Scientist: The target is a LuxR family transcriptional regulator from the Terrabacteria group.

Target sequence: MGAAGFEAVAAASPATPTAPEPSLRDTLEARCAEVSAARSLSPREAEVLVYLARGFTPAYIAKSLVLSISTVRTHVRNIYRKLNVNKREELLHLIDEE

Starting antibody Fv, with VH and VL each numbered sequentially: VH: QVQLKESGPGLVAPSQSLSITCTVSGFSLKYNSVHWVRQPPGKGLEWLGIITSFGRTAYDSALMSRLSISKDNSKSQVFLKMNSLQSTDTAMYYCASDNIEYMLYIGYWGQGTLVTVSA VL: DVLMTQTPLSLPVSLGDQASISCRSSQILVEDDEDIALEWYLQKPGQSPKLLIYKVSNRFSGVPDRFSGSGSGTDFTLKISGVEAEDLGVYYCFQFFNGVFTFGGGTQLEIK

Here is the predicted structure of the unmutated complex.
């Protein structure tokens, strides 16, 4: 009998090793909103920041927001410039501190 | 438990409008996107459109003049409207969320609601 | 628009066979070295579709390792080693690139 995993009981969510809790998503969005306001991000940059902080790649940010990847890359560059950071680790640190 | 459930009119006359409501539970429309997909009887899946967590919409280019997607986050509902129905719009209509945990792919589907367009 | 062409439309197999399903896009689905948003779904009779593979080759949690995805550029393949009865149904590729979502036309996997 084949693995029944993809036939899993409808009530069970697929097992994933790193899914974030919903309360962490609320916290992250609130912190991103504070940073966005403090650093004068545009509305689209503020949306991109939420996904960037979650670790989405530009291709998947583009998928999530239904944008072109070049548009997302432009927003990511602008975000890094406005936050005065050079690495994702620095961006995450800044979000946690504010 | 994540659930999506479509509620539609069943039978619709040609040239009329279709309205389908997707009621969701187990996740928030504030943070997750919802796709609309249809499947004509005996045929393949056809992507219709999406509403993102931030409320942006996009539609299949061939159908965009007839489609509208909206939502009410507080009621946990997503709405599909399609105008000027013809018999070729007869299909099972699904709403489907992204994968709630990772938001990378379609993870959860409703059971679908059949809409038949017949004189 | 991005067209996704699946072949074959119908794939009859015997249990235990290897199956190979192709999905070809009308244009390259990636810029540079970015991720390719190309997924495979299985729809069993009377059921809603279920995710098998995301990002070309990543098996979703709980999907058996007899399923493997590969491809680049415009050509993508789903392979099933040792087909089992529970694998029967219609397989769809699904892509997102540059604002456009597209399903392939589907491939029906069925017993000879």
């Amino acid at each position: 009998m084949g693995a029944a995993g993809f036939e899993a009981v409808a009530a069970a969510s697929p097992a994933t090793p790193t899914a974030p809790e919903p309360s962490l998503r609320d916290t992250l969005e609130a912190r991103c909103a504070e940073v966005s306001a403090a650093r004068s991000l545009s509305p689209r940059e503020a949306e991109v920041l939420v996904y960037l902080a979650r670790g989405f790649t530009p291709a998947y940010i583009a998928k999530s927001l239904v944008l072109s990847i070049s548009t997302v890359r432009t927003h990511v560059r602008n975000i890094y410039r406005k936050l005065n950071v050079n690495k994702r680790e620095e961006l995450l640190h800044l979000i946690d501190e504010e | 438990q994540v659930q999506l459930k479509e509620s539609g009119p069943g039978l619709v006359a040609p040239s009329q409008s279709l309205s389908i409501t997707c009621t969701v539970s187990g996740f928030s429309l504030k943070y997750n996107s919802v796709h609309w997909v249809r499947q004509p009887p005996g045929k393949g899946l056809e992507w219709l459109g999406i509403i993102t967590s931030f409320g942006r919409t996009a539609y299949d280019s061939a159908l965009m003049s007839r489609l509208s997607i909206s939502k009410d986050n507080s009621k946990s509902q997503v709405f599909l409207k399609m105008n000027s129905l013809q018999s070729t719009d007869t299909a099972m209509y699904y709403c489907a969320s992204d994968n709630i945990e990772y938001m990378l792919y379609i993870g959860y589907w409703g059971q679908g609601t059949l809409v038949t367009v017949s004189a | 628009d991005v067209l996704m062409t699946q072949t074959p439309l119908s794939l009859p197999v015997s249990l235990g066979d290897q199956a190979s399903i192709s999905c070809r896009s009308s244009q390259i689905l990636v810029e540079d070295d970015e991720d390719i948003a190309l997924e495979w779904y299985l729809q069993k009779p009377g059921q809603s579709p279920k995710l098998l593979i995301y990002k070309v080759s990543n098996r979703f949690s709980g999907v058996p390792d007899r399923f493997s995805g590969s491809g680049s550029g415009t050509d993508f393949t789903l392979k099933i080693s040792g087909v089992e009865a529970e694998d029967l149904g219609v397989y769809y590729c699904f892509q997102f690139f540059n604002g456009v979502f597209t399903f392939g036309g589907g491939t029906q996997l069925e017993i000879k």

Colleague: All structures and binding effects here are computed, not measured, and may be mistaken.

Scientist: What does VH Y105→N do?

Colleague: Predicted affinity falls. In CDR-H3, the tyrosine only grazes the target's K63, whereas asparagine hydrogen-bonds to it and rests against it. But the pose shifts, and despite some gains elsewhere, VH L104 loses its backbone hydrogen bond to K63 and its packing on target F56. Those losses may outweigh the new bond.

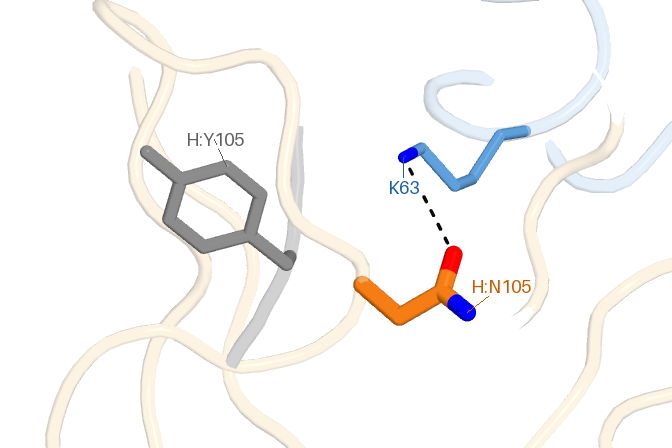
VH Y105→N beside target K63, with the old binder laid onto the new pose, the old side chain gray, the new one orange and target residues blue. In every panel, a dashed line is a polar contact in that particular model; the text counts only contacts that most of the models share.

Scientist: How about VH I50→F, in CDR-H2?

Colleague: That is predicted to be very harmful. Isoleucine packs against the target's V66, while the phenylalanine mutant has no reliable pose. The ring may be too bulky for this hydrophobic contact.

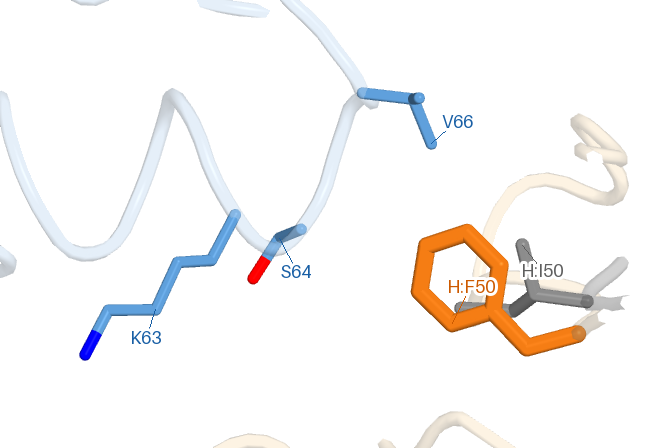
VH I50→F with target K63, S64 and V66.

Scientist: And VL E34→D?

Colleague: The swap is predicted to be harmless, though no improvement. This CDR-L1 glutamate lies against target P58, I69 and R73, forming a salt bridge with the arginine. In a shifted pose, the shorter aspartate gives up I69 and R73 but packs on P58 and A59 and hydrogen-bonds to T57 and the A59 backbone. It looks like an even trade.

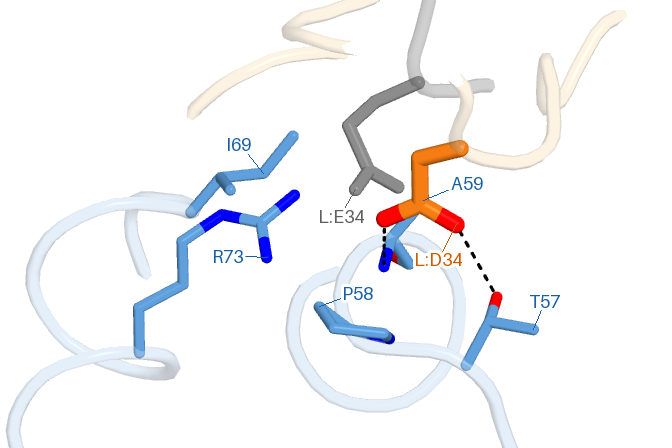
VL E34→D among target T57, P58, A59, I69 and R73.

Scientist: What happens with VH S53→L?

Colleague: It lowers predicted affinity. The CDR-H2 serine just brushes target Y51. Leucine packs against that ring, and VH A58 gains contact with target V66, so the contacts don't explain the decline.

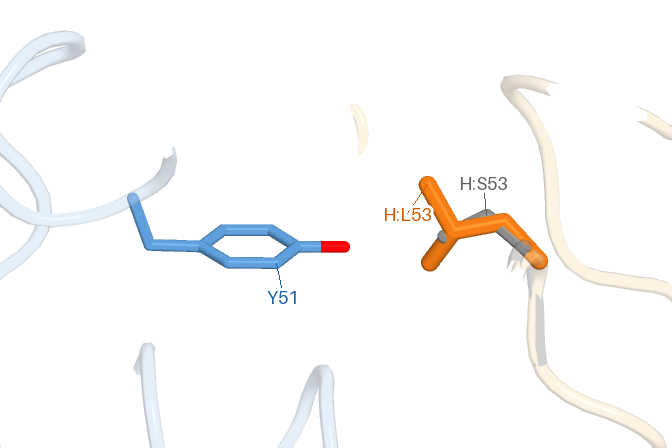
VH S53→L next to target Y51.

Scientist: What about glutamine at VH 105, Y105→Q?

Colleague: Predicted affinity falls sharply. Glutamine makes no lasting contact with the target, the pose moves, and VL D35 stops packing on target Y60. Since both amides disturb the pose, I suspect the tyrosine helps hold CDR-H3 in shape.

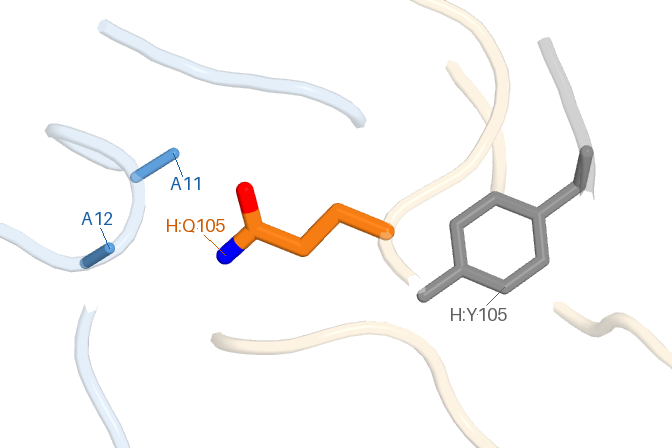
VH Y105→Q with target A11 and A12, the old binder laid onto the new pose.

Scientist: How does VH I50→L fare?

Colleague: It is predicted to be harmful, though less so than phenylalanine. Leucine still packs on target V66, and VH A58 joins it, so no lost contact accounts for this. The site may need isoleucine's particular shape, which branches closer to the backbone.

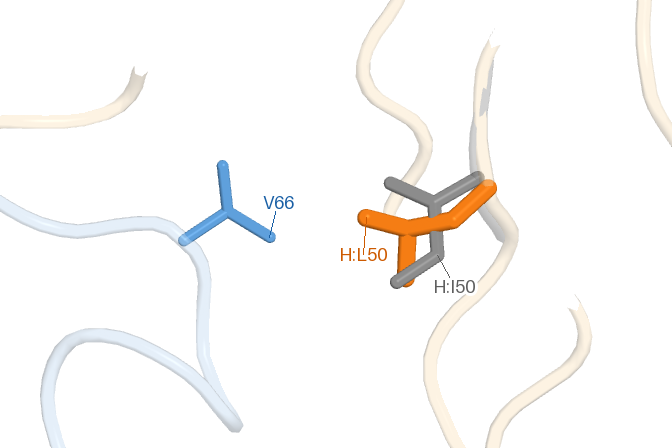
VH I50→L beside target V66.

Scientist: And VH Y102→E, in CDR-H3?

Colleague: Predicted affinity rises, making this mutant the best design so far. Tyrosine only skims target R54 and F56, and glutamate only skims F56, while VH Y31 gains a backbone hydrogen bond to target R25. A negative charge might suit the neighborhood of R54, but no salt bridge appears, so the benefit may be indirect.

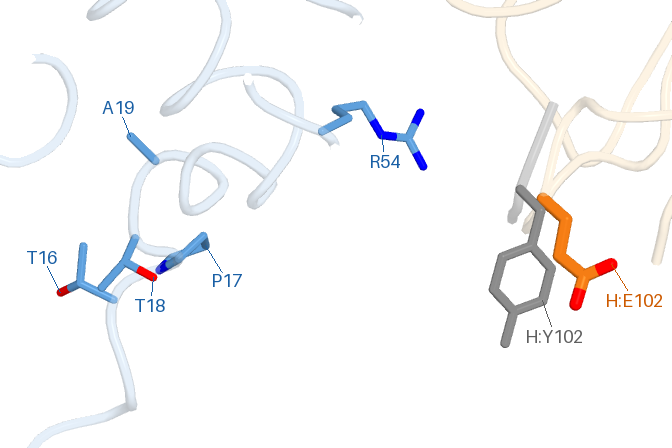
VH Y102→E with target T16, P17, T18, A19 and R54.

Scientist: With E102 carried forward, what does VH N99→K do?

Colleague: Here predicted affinity falls. Neither side chain at this CDR-H3 position keeps a hold on the target. The pose shifts, though, and VH M103 comes off target F56, which suggests an effect through the surrounding loop.

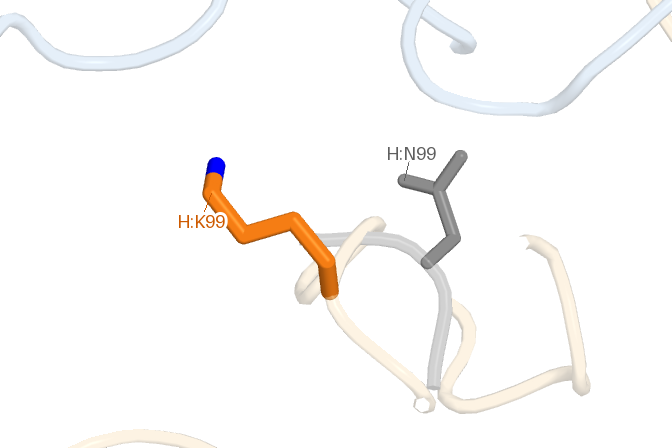
VH N99→K, the old binder laid onto the new pose, with no target residue near enough to draw.

Scientist: What about VH Y105→E?

Colleague: A steep drop in affinity is predicted, and no dependable pose emerges. Glutamate might seem a natural partner for the target's K63, which the tyrosine grazes. Yet every polar replacement here does worse, consistent with a structural role for the ring.

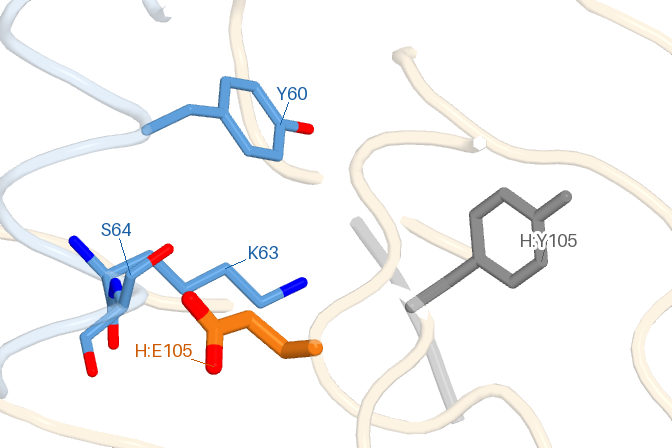
VH Y105→E laid onto the earlier design's pose, with target Y60, K63 and S64.

Scientist: And VH K30→Y, in CDR-H1?

Colleague: That swap is predicted to be harmful. Neither residue contacts the target steadily in these designs, but the pose changes and the neighboring VH Y31 loses its backbone hydrogen bond to target R25. Removing a positive charge near the target's acidic D26 and E29 may also cost something.

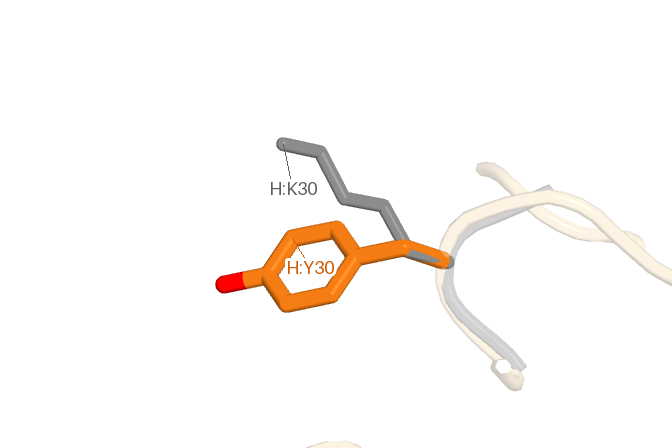
VH K30→Y, the old binder laid onto the new pose, with no target residue within drawing range.

Scientist: What does VL A37→D do?

Colleague: It is predicted to be helpful and joins E102 in the best design so far. The CDR-L1 alanine packs on target Y60; aspartate instead lies against K63 and forms a salt bridge with it. As the pose adjusts, VH L104 gains packing on target K63 and S64, though VH M103 and L104 leave F56 and VH Y31 loses packing on D26. Pairing the lysine's charge probably outweighs those losses.

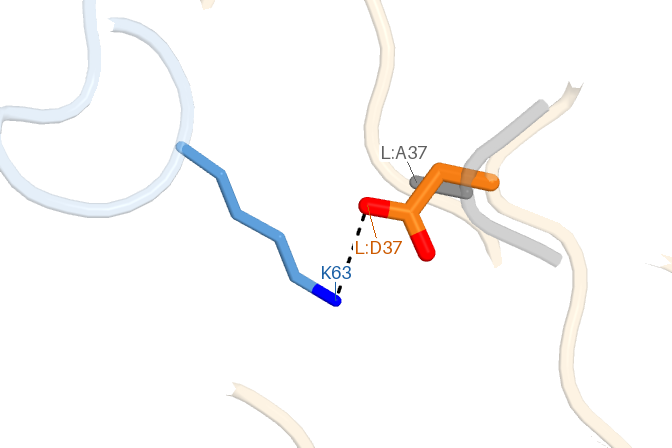
VL A37→D beside target K63, the old binder laid onto the new pose.

Scientist: How does VH N99→K behave on this background?

Colleague: This time predicted affinity is about level, and the swap isn't kept. The pose shifts again, and neither residue has a stable target contact. The packing of VH M103 on target F56 is already gone, so lysine may have less to disrupt.

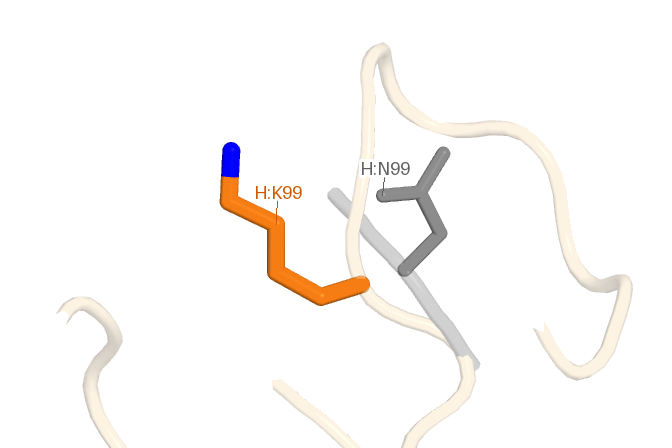
VH N99→K on the design carrying VL D37, with no target residue close enough to show.

Scientist: And VH S33→N?

Colleague: Predicted affinity rises, and this becomes the best design so far. The CDR-H1 serine hardly reaches target S64, whereas the longer asparagine hydrogen-bonds to its backbone. The pose shifts and VH S53 loses a hydrogen bond to target Y51, but the amide's extra reach seems to be worth that price.

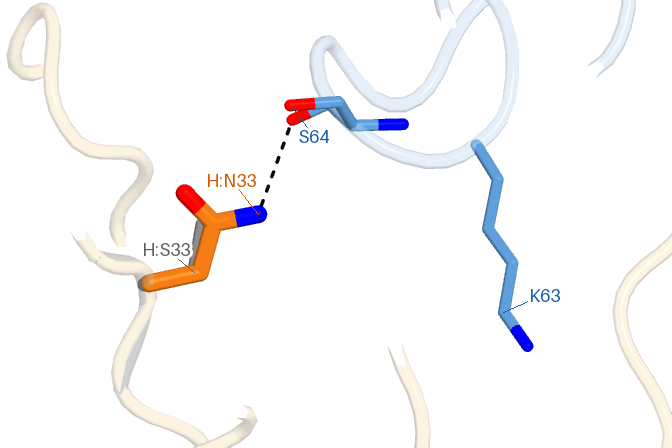
VH S33→N with target K63 and S64, the old binder laid onto the new pose.

Scientist: With N33 in place, what about VH K30→R?

Colleague: It is predicted to be neutral, so lysine stays. In the current pose lysine forms a salt bridge with target D26, and arginine does the same. VH A58 gains packing on target V66, while VH Y31 loses it on E29. Either positive side chain appears to serve.

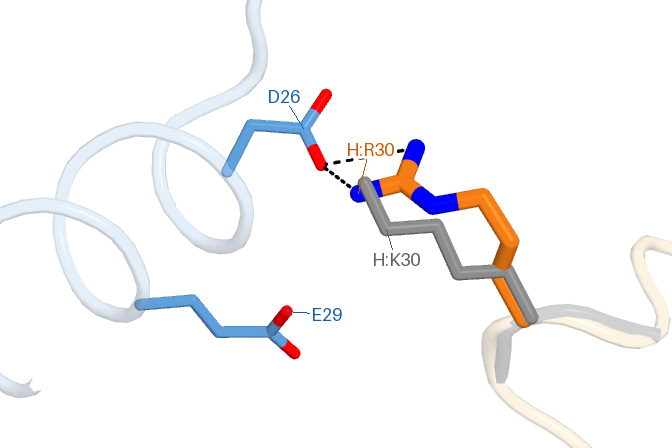
VH K30→R near target D26 and E29.

Scientist: What happens with VL F96→G, in CDR-L3?

Colleague: Predicted affinity falls a long way. The phenylalanine covers target A62, K63 and V66, while glycine retains only a faint touch on K63. The pose shifts, and new contacts, including a salt bridge from VL E31 to target R73, apparently cannot replace the ring's broad nonpolar packing.

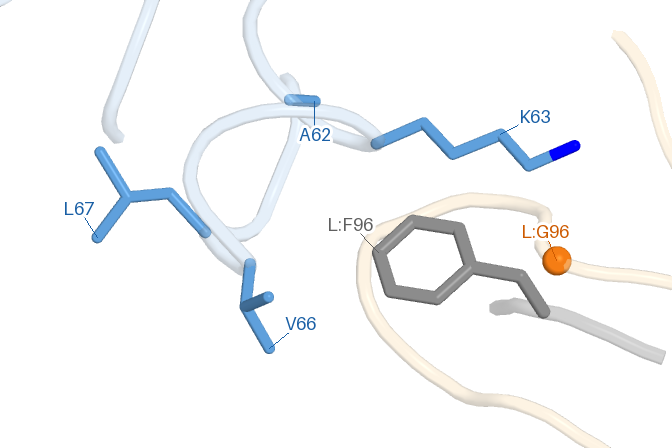
VL F96→G with target A62, K63, V66 and L67.

Scientist: And VH Y31→H?

Colleague: Predicted affinity barely changes, and tyrosine is retained. In CDR-H1, it packs on target R25 and E29 and hydrogen-bonds to D26. Despite a shifted pose, histidine keeps the R25 packing and the backbone hydrogen bond to that residue, and bonds to both D26 and E29. Either polar ring seems to suit this charged patch.

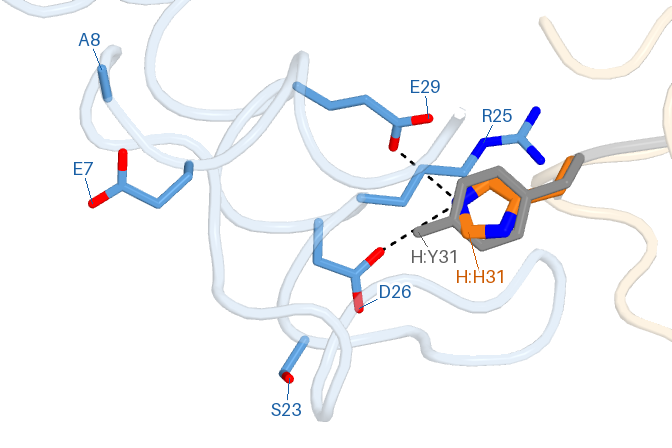
VH Y31→H with target E7, A8, S23, R25, D26 and E29.

Scientist: How about VL F96→E?

Colleague: That is predicted to be severely harmful, leaving no trustworthy pose. Although target K63 is close, the phenylalanine also lies on the nonpolar A62 and V66. Glutamate, like glycine, presumably cannot provide that hydrophobic cover, and burying its charge would be costly.

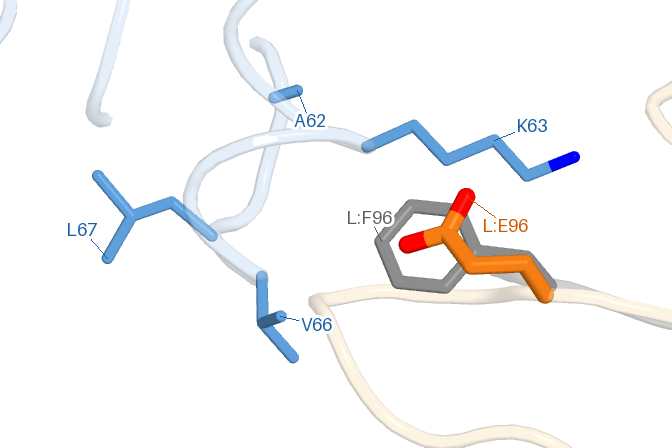
VL F96→E laid onto the earlier design's pose, with target A62, K63, V66 and L67.

Scientist: And VL G99→D?

Colleague: Predicted affinity falls. This CDR-L3 glycine lightly touches target V66, L67 and S68, and aspartate presses against V66 and L67. That adds contact but puts a charge against hydrophobic residues, a likely mismatch. The loop may also need glycine's flexibility.

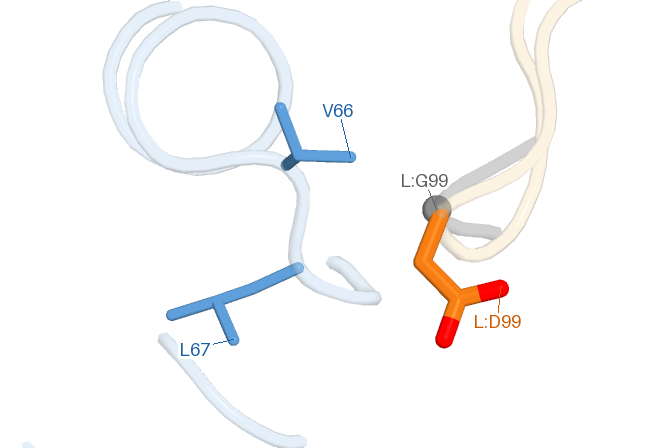
VL G99→D beside target V66 and L67.

Scientist: Which design comes out best overall?

Colleague: The one with VH S33→N + VH Y102→E + VL A37→D. Its predicted affinity is far above that of the start, and its interface is modelled with confidence.

Final sequence: VH: QVQLKESGPGLVAPSQSLSITCTVSGFSLKYNNVHWVRQPPGKGLEWLGIITSFGRTAYDSALMSRLSISKDNSKSQVFLKMNSLQSTDTAMYYCASDNIEEMLYIGYWGQGTLVTVSA VL: DVLMTQTPLSLPVSLGDQASISCRSSQILVEDDEDIDLEWYLQKPGQSPKLLIYKVSNRFSGVPDRFSGSGSGTDFTLKISGVEAEDLGVYYCFQFFNGVFTFGGGTQLEIK

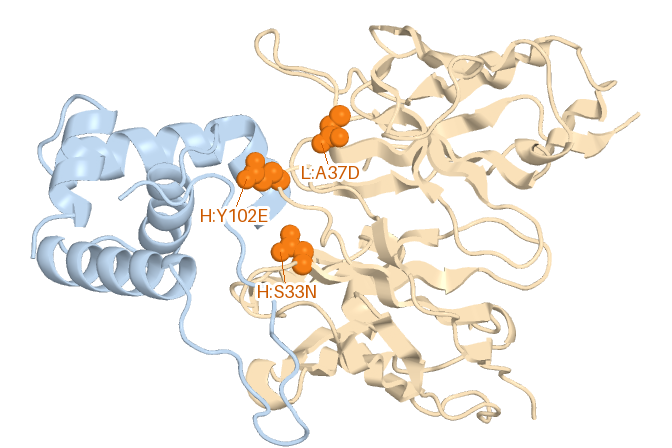
The final complex, with the target pale blue, the binder pale orange and side chains that differ from the start as orange spheres.

Scientist: So what does this target want from a binder?

Colleague: The predictions favor a hydrophobic core with well-placed polar partners. On the target's stretch from Y60 to V66, VL F96 and F101 supply aromatic rings, and VH I50, T52, F54 and L104 add close packing. Target K63 pairs with acids at VL 37 and 39, and the S64 backbone with asparagine at VH 33.

Around that core, the modelled interface pairs target R73 with VL D32 and E34, though aspartate at 34 does as well through other contacts. Target D26 takes lysine or arginine at VH 30, and the patch of R25, D26 and E29 accepts tyrosine or histidine at VH 31. Glutamate is preferred to tyrosine at VH 102, for reasons that remain uncertain.

The predictions argue against removing the ring at VL 96, reshaping VH I50, or putting leucine at VH 53, tyrosine at VH 30 or aspartate at VL 99. Lysine at VH 99 offers nothing. They also favor keeping VH Y105, however little it touches the target. Being near target K63 is not enough to justify an acid: one is predicted to help where it replaces a small alanine and forms a salt bridge, and to do great harm where it replaces VL F96 or VH Y105.